The starting design is a 92-residue minibinder set against a Roadblock/LAMTOR2 domain-containing protein from Croceicoccus. Its first helix lies along a helical face of the target, while its first strand pairs with a target strand. All the structures and binding outcomes here are computed, and none has been measured.

Target: MAHATEVLHGFADLCRSLRYATILTDDGFEVASLSGEDNQNRRMASMASSMQALGDAVARDLRIGGSEYIIIAAETGYVIQLRVPEHMMVLAAHFDSAETVGKALSVARLAVSNMRALERDRAA

Starting design: MSVEERAVERLIRIIERHLRRFLRRLQEAIDPDEEVNLTFEFQLGRAGTPSGHPISRYYRVRRRLRVRGRTYEVTYEISPRTIIIRVRRIPS

On the binder's helix, L11, I15 and F22 cover a hydrophobic stretch that includes target M47, M51, L54, V58 and L62. On its strand, T39, E41 and Q43 make backbone hydrogen bonds to target A73, I71 and E68, with binder F40, F42 and L44 packing alongside. Each round compares one substitution in the binder with the best design so far, called the reference.

Is L to F at position 38 a neutral change for binding? Yes, it is predicted to be. Both side chains reach from the first strand to target I72 and A74, so the larger ring finds no new partner. Leucine stays.

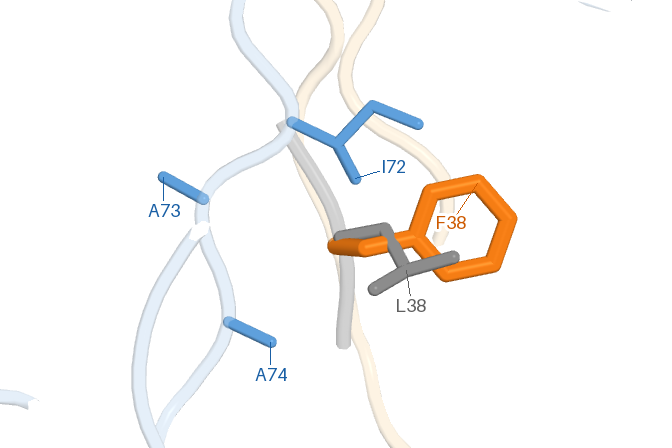
L to F at position 38 beside target I72, A73 and A74, with the old side chain gray, the new one orange and the target's residues blue. Each close-up shows one of several predicted models, with close polar atoms joined by dashes; some don't hold up in repeat predictions, and the text doesn't count them.

Does R to Y at position 10 make this a weaker binder? Not weaker, just equivalent in the prediction. Arginine on the first helix forms a salt bridge with target D61, which tyrosine only grazes. The bridge seems to add little, though R10 is retained.

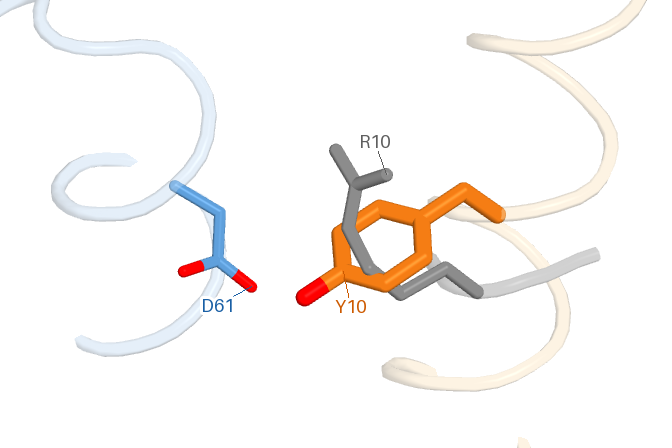
R to Y at position 10, with target D61.

Where does L to M at position 44 stand? Level with the reference in modelled binding. Methionine keeps this strand position's contacts with target V58 and I64 and also reaches A59 and S67. The extra reach brings no clear gain, and leucine remains.

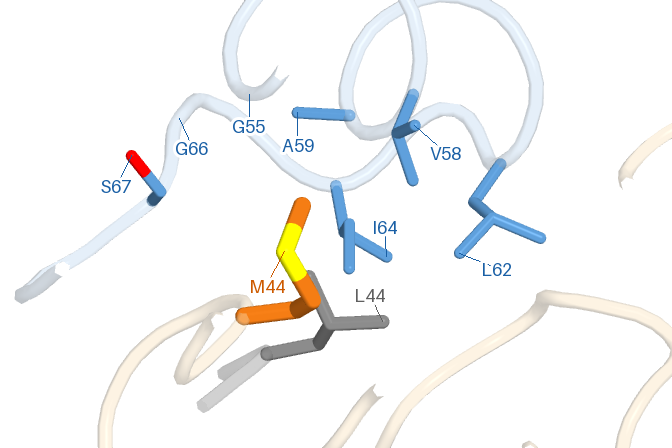
L to M at position 44, among target V58, A59, L62, I64 and S67.

Were the binder to carry E to Q at position 28, how would it fare? It is expected to bind on par with the reference. This helix glutamate only brushes target R43, and glutamine has no lasting contact, so the charge appears dispensable. The reference is unchanged.

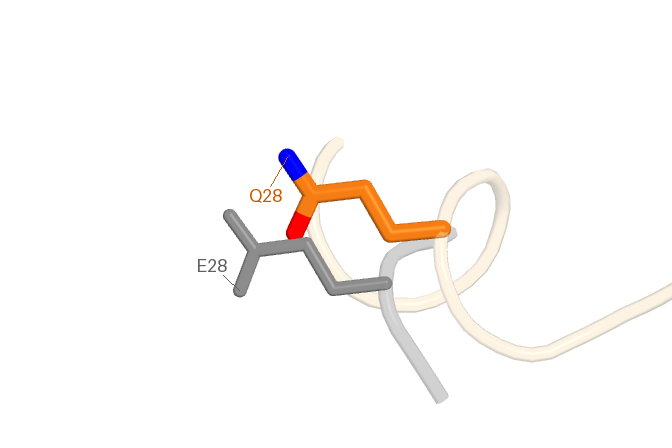
E to Q at position 28, with no target residue near enough to draw.

Does G to N at position 45 give a stronger or weaker binder? Weaker, by prediction. The glycine sits in the loop after the first strand, lightly touching target I64 and G66. The asparagine variant cannot be placed reliably on the target, so contacts offer no explanation. Glycine, which stays, may allow a backbone shape that is harder for asparagine to adopt.

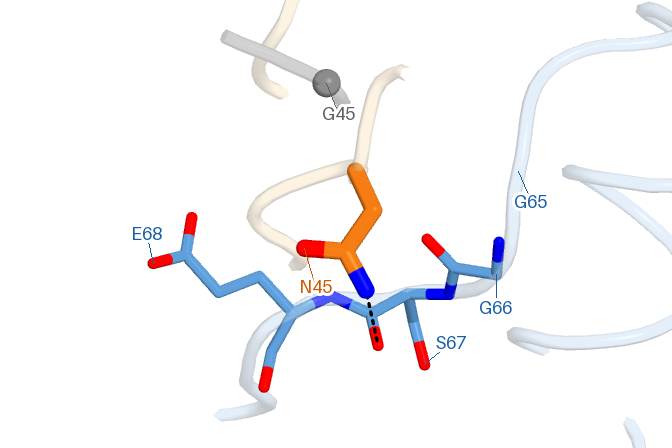
G to N at position 45, near target G65, G66, S67 and E68.

What happens if we go with I to H at position 85? Computed binding is roughly unchanged. From the fourth strand, either residue makes only glancing contact with target L54, which may be why a more polar side chain is tolerated. The substitution is set aside.

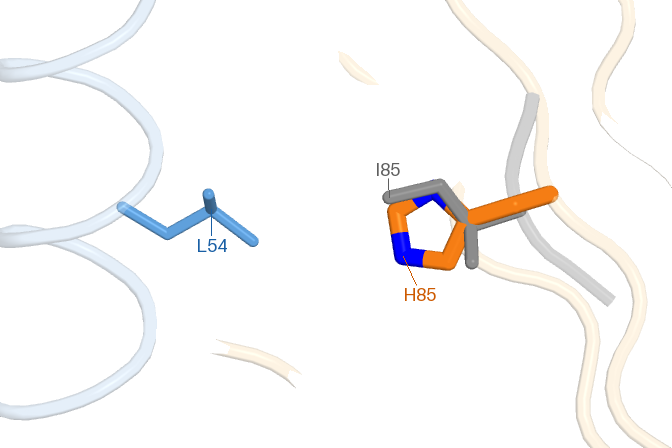
I to H at position 85, with target L54.

Is F to I at position 42 neutral? No, it is predicted to be beneficial, and the variant becomes the reference. Phenylalanine lies against target L54, G55 and I70, whereas isoleucine meets just L54 and I70. Nearby, binder R46 comes to rest on target E68, and binder E35 is no longer close to the like charge of target E75. A smaller, strand-friendly side chain may let the two proteins settle together more comfortably.

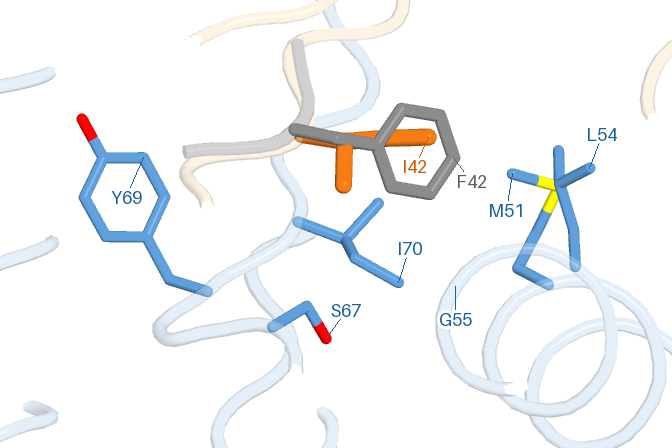
F to I at position 42, surrounded by target M51, L54, G55 and I70.

Does L to H at position 44 weaken the binder? Yes, predicted binding is far weaker, so leucine stays. In the current reference it touches target L62 and I64, and histidine touches the same pair, although binder H53 loses its contact with target L62. The likely trouble is a polar ring in a hydrophobic spot that accepts both leucine and methionine.

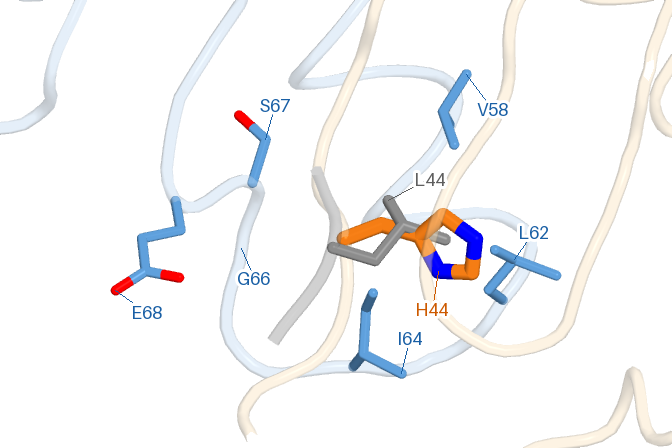
L to H at position 44, against target V58, L62 and I64.

Where does R to Q at position 46 place the design? Level with the reference, as computed. This loop arginine rests on target E68 and forms a salt bridge with it, but also lies near the positive charge of target R109. Glutamine has no stable contact, so losing an attraction and a repulsion may balance out. Arginine is kept.

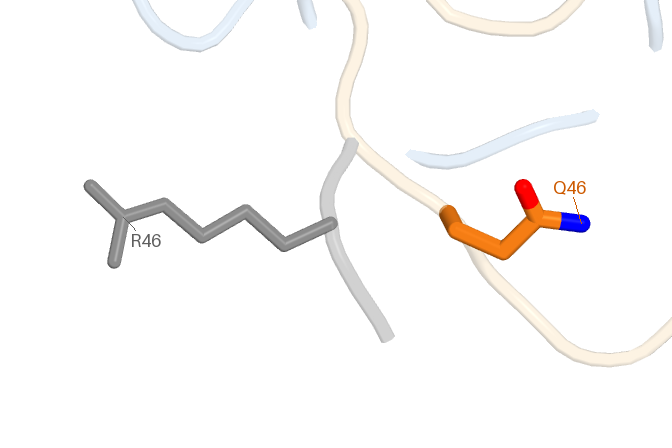
R to Q at position 46, with the old binder laid onto the new pose and no target residue close enough to draw.

How would the binder fare with F to W at position 22? Far better than the reference, the prediction says, and the substitution is carried forward. On the first helix, phenylalanine contacts target M47 and M51. Tryptophan keeps both, extends to target S50 and I72, and hydrogen bonds to the M47 backbone. Binder A29 also gains contact with target R43. The broader ring and its NH donor, which phenylalanine lacks, plausibly account for the gain.

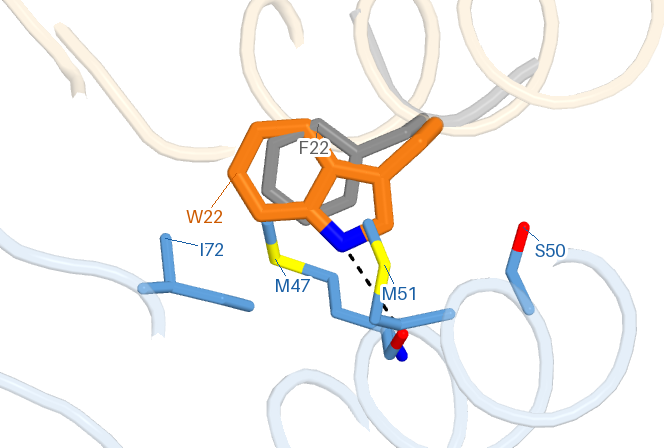
F to W at position 22, with target M47, S50, M51 and I72.

Is the binder stronger or weaker with I to L at position 42? Neither, its modelled binding is about on par. Both isomers sit against target I70, suggesting that either medium-sized aliphatic shape fits. A backbone hydrogen bond appears between binder G45 and target G66 without evident benefit, and isoleucine remains.

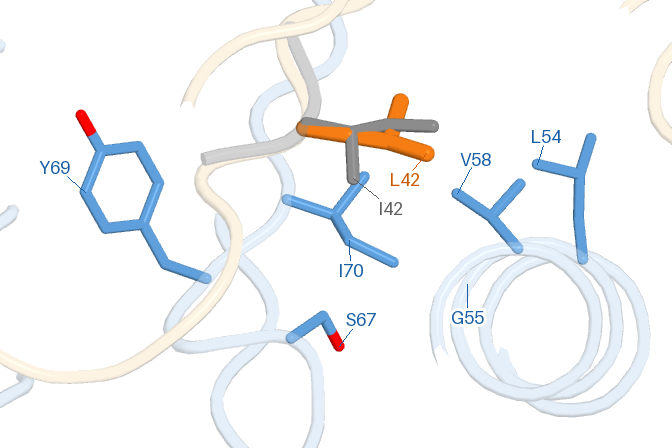
I to L at position 42, near target L54, G55, V58 and I70.

What does L to V at position 26 do to binding? It is predicted to weaken it. Leucine reaches from the first helix to pack against target M47, while the shorter valine hardly gets there. That lost hydrophobic contact is the likely cost, and leucine is kept.

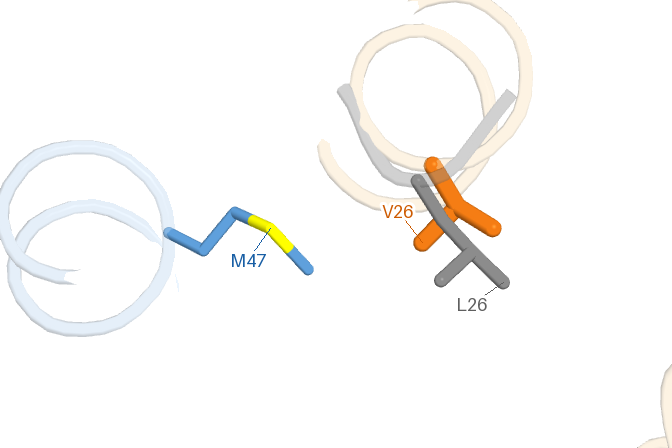
L to V at position 26, with target M47.

Is R to K at position 46 a neutral change? Yes, as modelled. In this reference the loop arginine only skims target E68, and lysine does the same with the same charge. R46 stays in place.

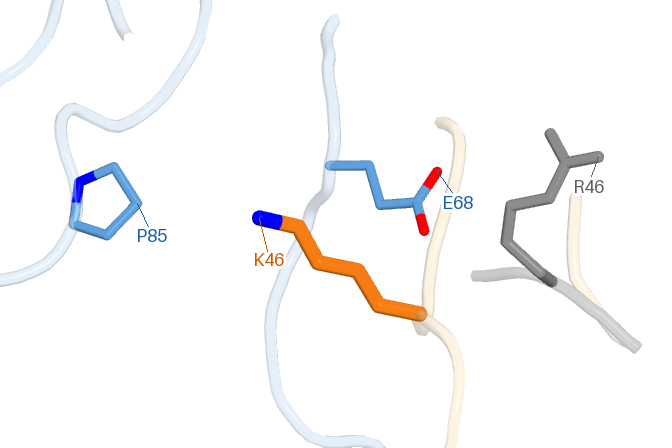
R to K at position 46, with the old binder laid onto the new pose, near target E68 and P85.

Might L to Y at position 11 make for a weaker binder? Yes, a much weaker one by prediction, and it is dropped. Leucine on the first helix nestles against target V58 and L62, but tyrosine keeps only L62. Binder I14, H18 and P54 also lose their respective contacts with target A57, A53 and L62, as though the bulky ring were prying this region apart.

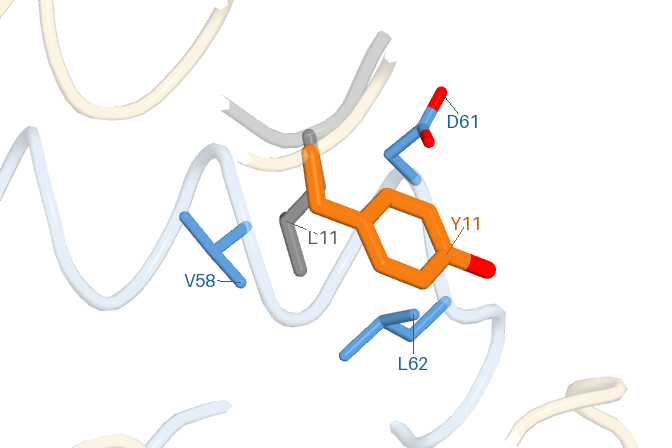
L to Y at position 11, beside target V58, D61 and L62.

Where does R to N at position 10 stand against the reference? Level with it in expected binding. The short, neutral asparagine gives up the salt bridge to target D61 and finds no steady replacement. As with tyrosine, the loss seems to matter little, and the reference holds.

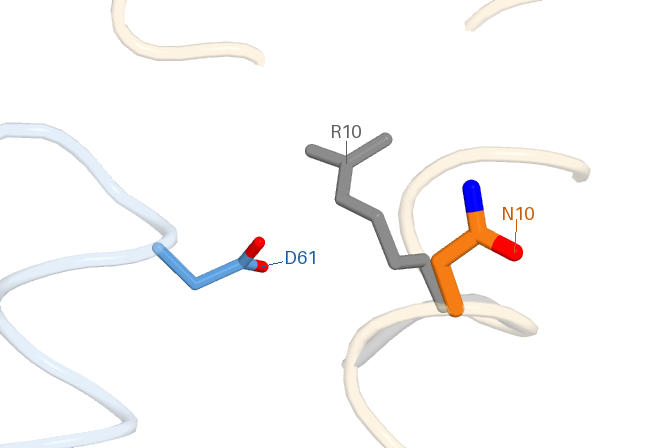
R to N at position 10, with target D61.

Were the binder to carry I to L at position 15, how would it do? Worse than the reference, according to the prediction. Both residues face target L54 and V58 from the first helix, so the contacts do not explain the drop. Isoleucine stays.

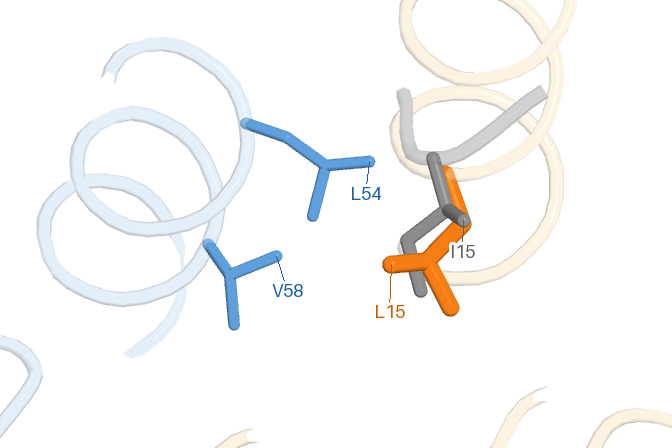
I to L at position 15, facing target L54 and V58.

Does N to D at position 37 make binding stronger or weaker? Neither, it is computed to be about the same. Both side chains on the first strand only just reach target A73 and A74, probably too peripheral a position for the new charge to count. Asparagine is retained.

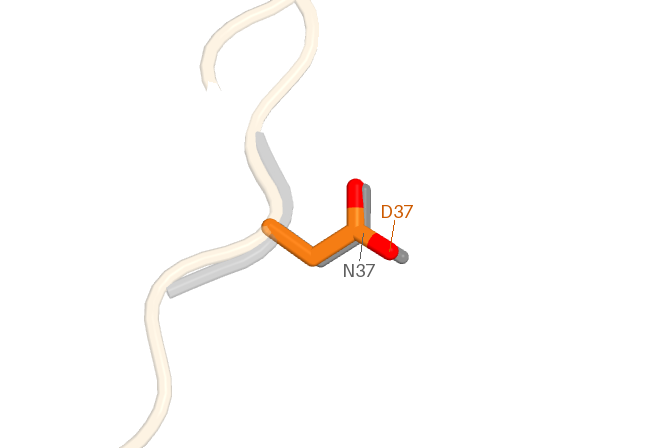
N to D at position 37, with no target residue within drawing distance.

What happens if we go with F to I at position 40? Predicted binding improves, making this the new reference. Isoleucine packs against target M51 and I72 just as phenylalanine does, and a few contacts elsewhere are actually lost, including binder L38 with target A74. The contacts leave the gain unexplained, though a compact side chain branched near the backbone may suit this strand better.

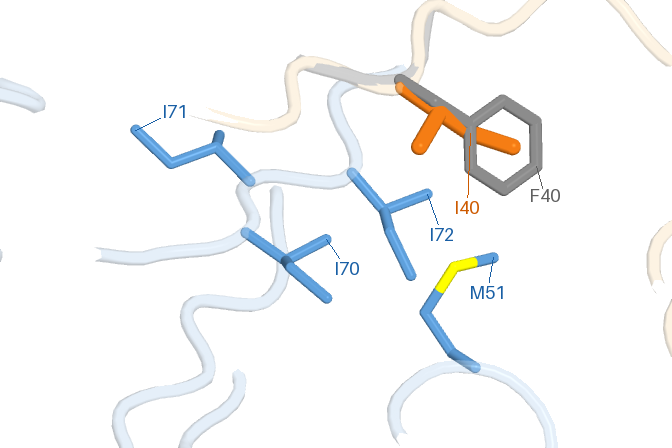
F to I at position 40, with target M51, I70, I71 and I72.

Is I to Y at position 40 neutral for binding? No, it is predicted to be severely detrimental, so isoleucine stays. Tyrosine still meets target M51 and I72, and the contacts lost in the previous round return, but binder L44 parts from target L62. Since phenylalanine also trails isoleucine, ring bulk may be unwelcome here, and a hydroxyl among hydrophobic neighbors could add to the cost.

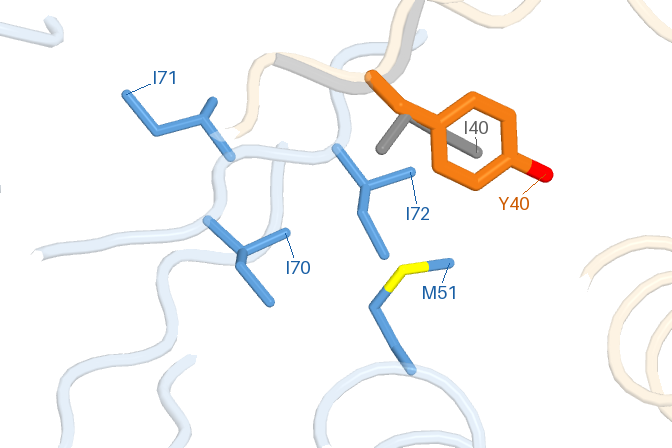
I to Y at position 40, with target M51, I70, I71 and I72.

The best design of the series carries F to I at position 42, F to W at position 22 and F to I at position 40. It is predicted to bind far better than the starting design, and its interface is modelled with confidence.

Final design: MSVEERAVERLIRIIERHLRRWLRRLQEAIDPDEEVNLTIEIQLGRAGTPSGHPISRYYRVRRRLRVRGRTYEVTYEISPRTIIIRVRRIPS

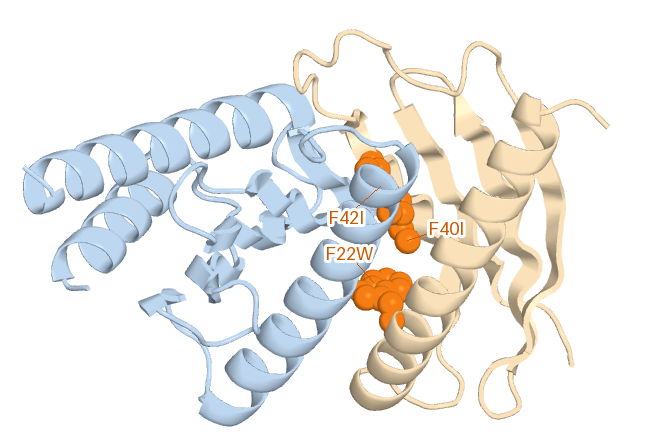
The whole final complex, with the target pale blue, the binder pale orange and the side chains that differ from the start as orange spheres.

For this target, the predictions favor a helix covering the hydrophobic stretch from target M47 to L62, next to a strand whose T39, E41 and Q43 pair with the target's backbone. On the binder's helix, they prefer tryptophan at 22, where it can both pack and donate a hydrogen bond, along with leucine at 11, isoleucine at 15 and a leucine at 26 long enough to reach target M47. On the strand, they favor medium-sized, nonaromatic hydrophobic side chains: isoleucine at 40, isoleucine or leucine at 42, and leucine or methionine at 44. Glycine is preferred to asparagine in the loop at 45.

The substitutions tried at binder positions 10, 28, 37, 38, 46 and 85 make little predicted difference, even when they remove a salt bridge. What the predictions disfavor most is tyrosine at 11 or 40 and histidine at 44, each of which puts a ring with a polar group where an aliphatic side chain meets the target's hydrophobic surface.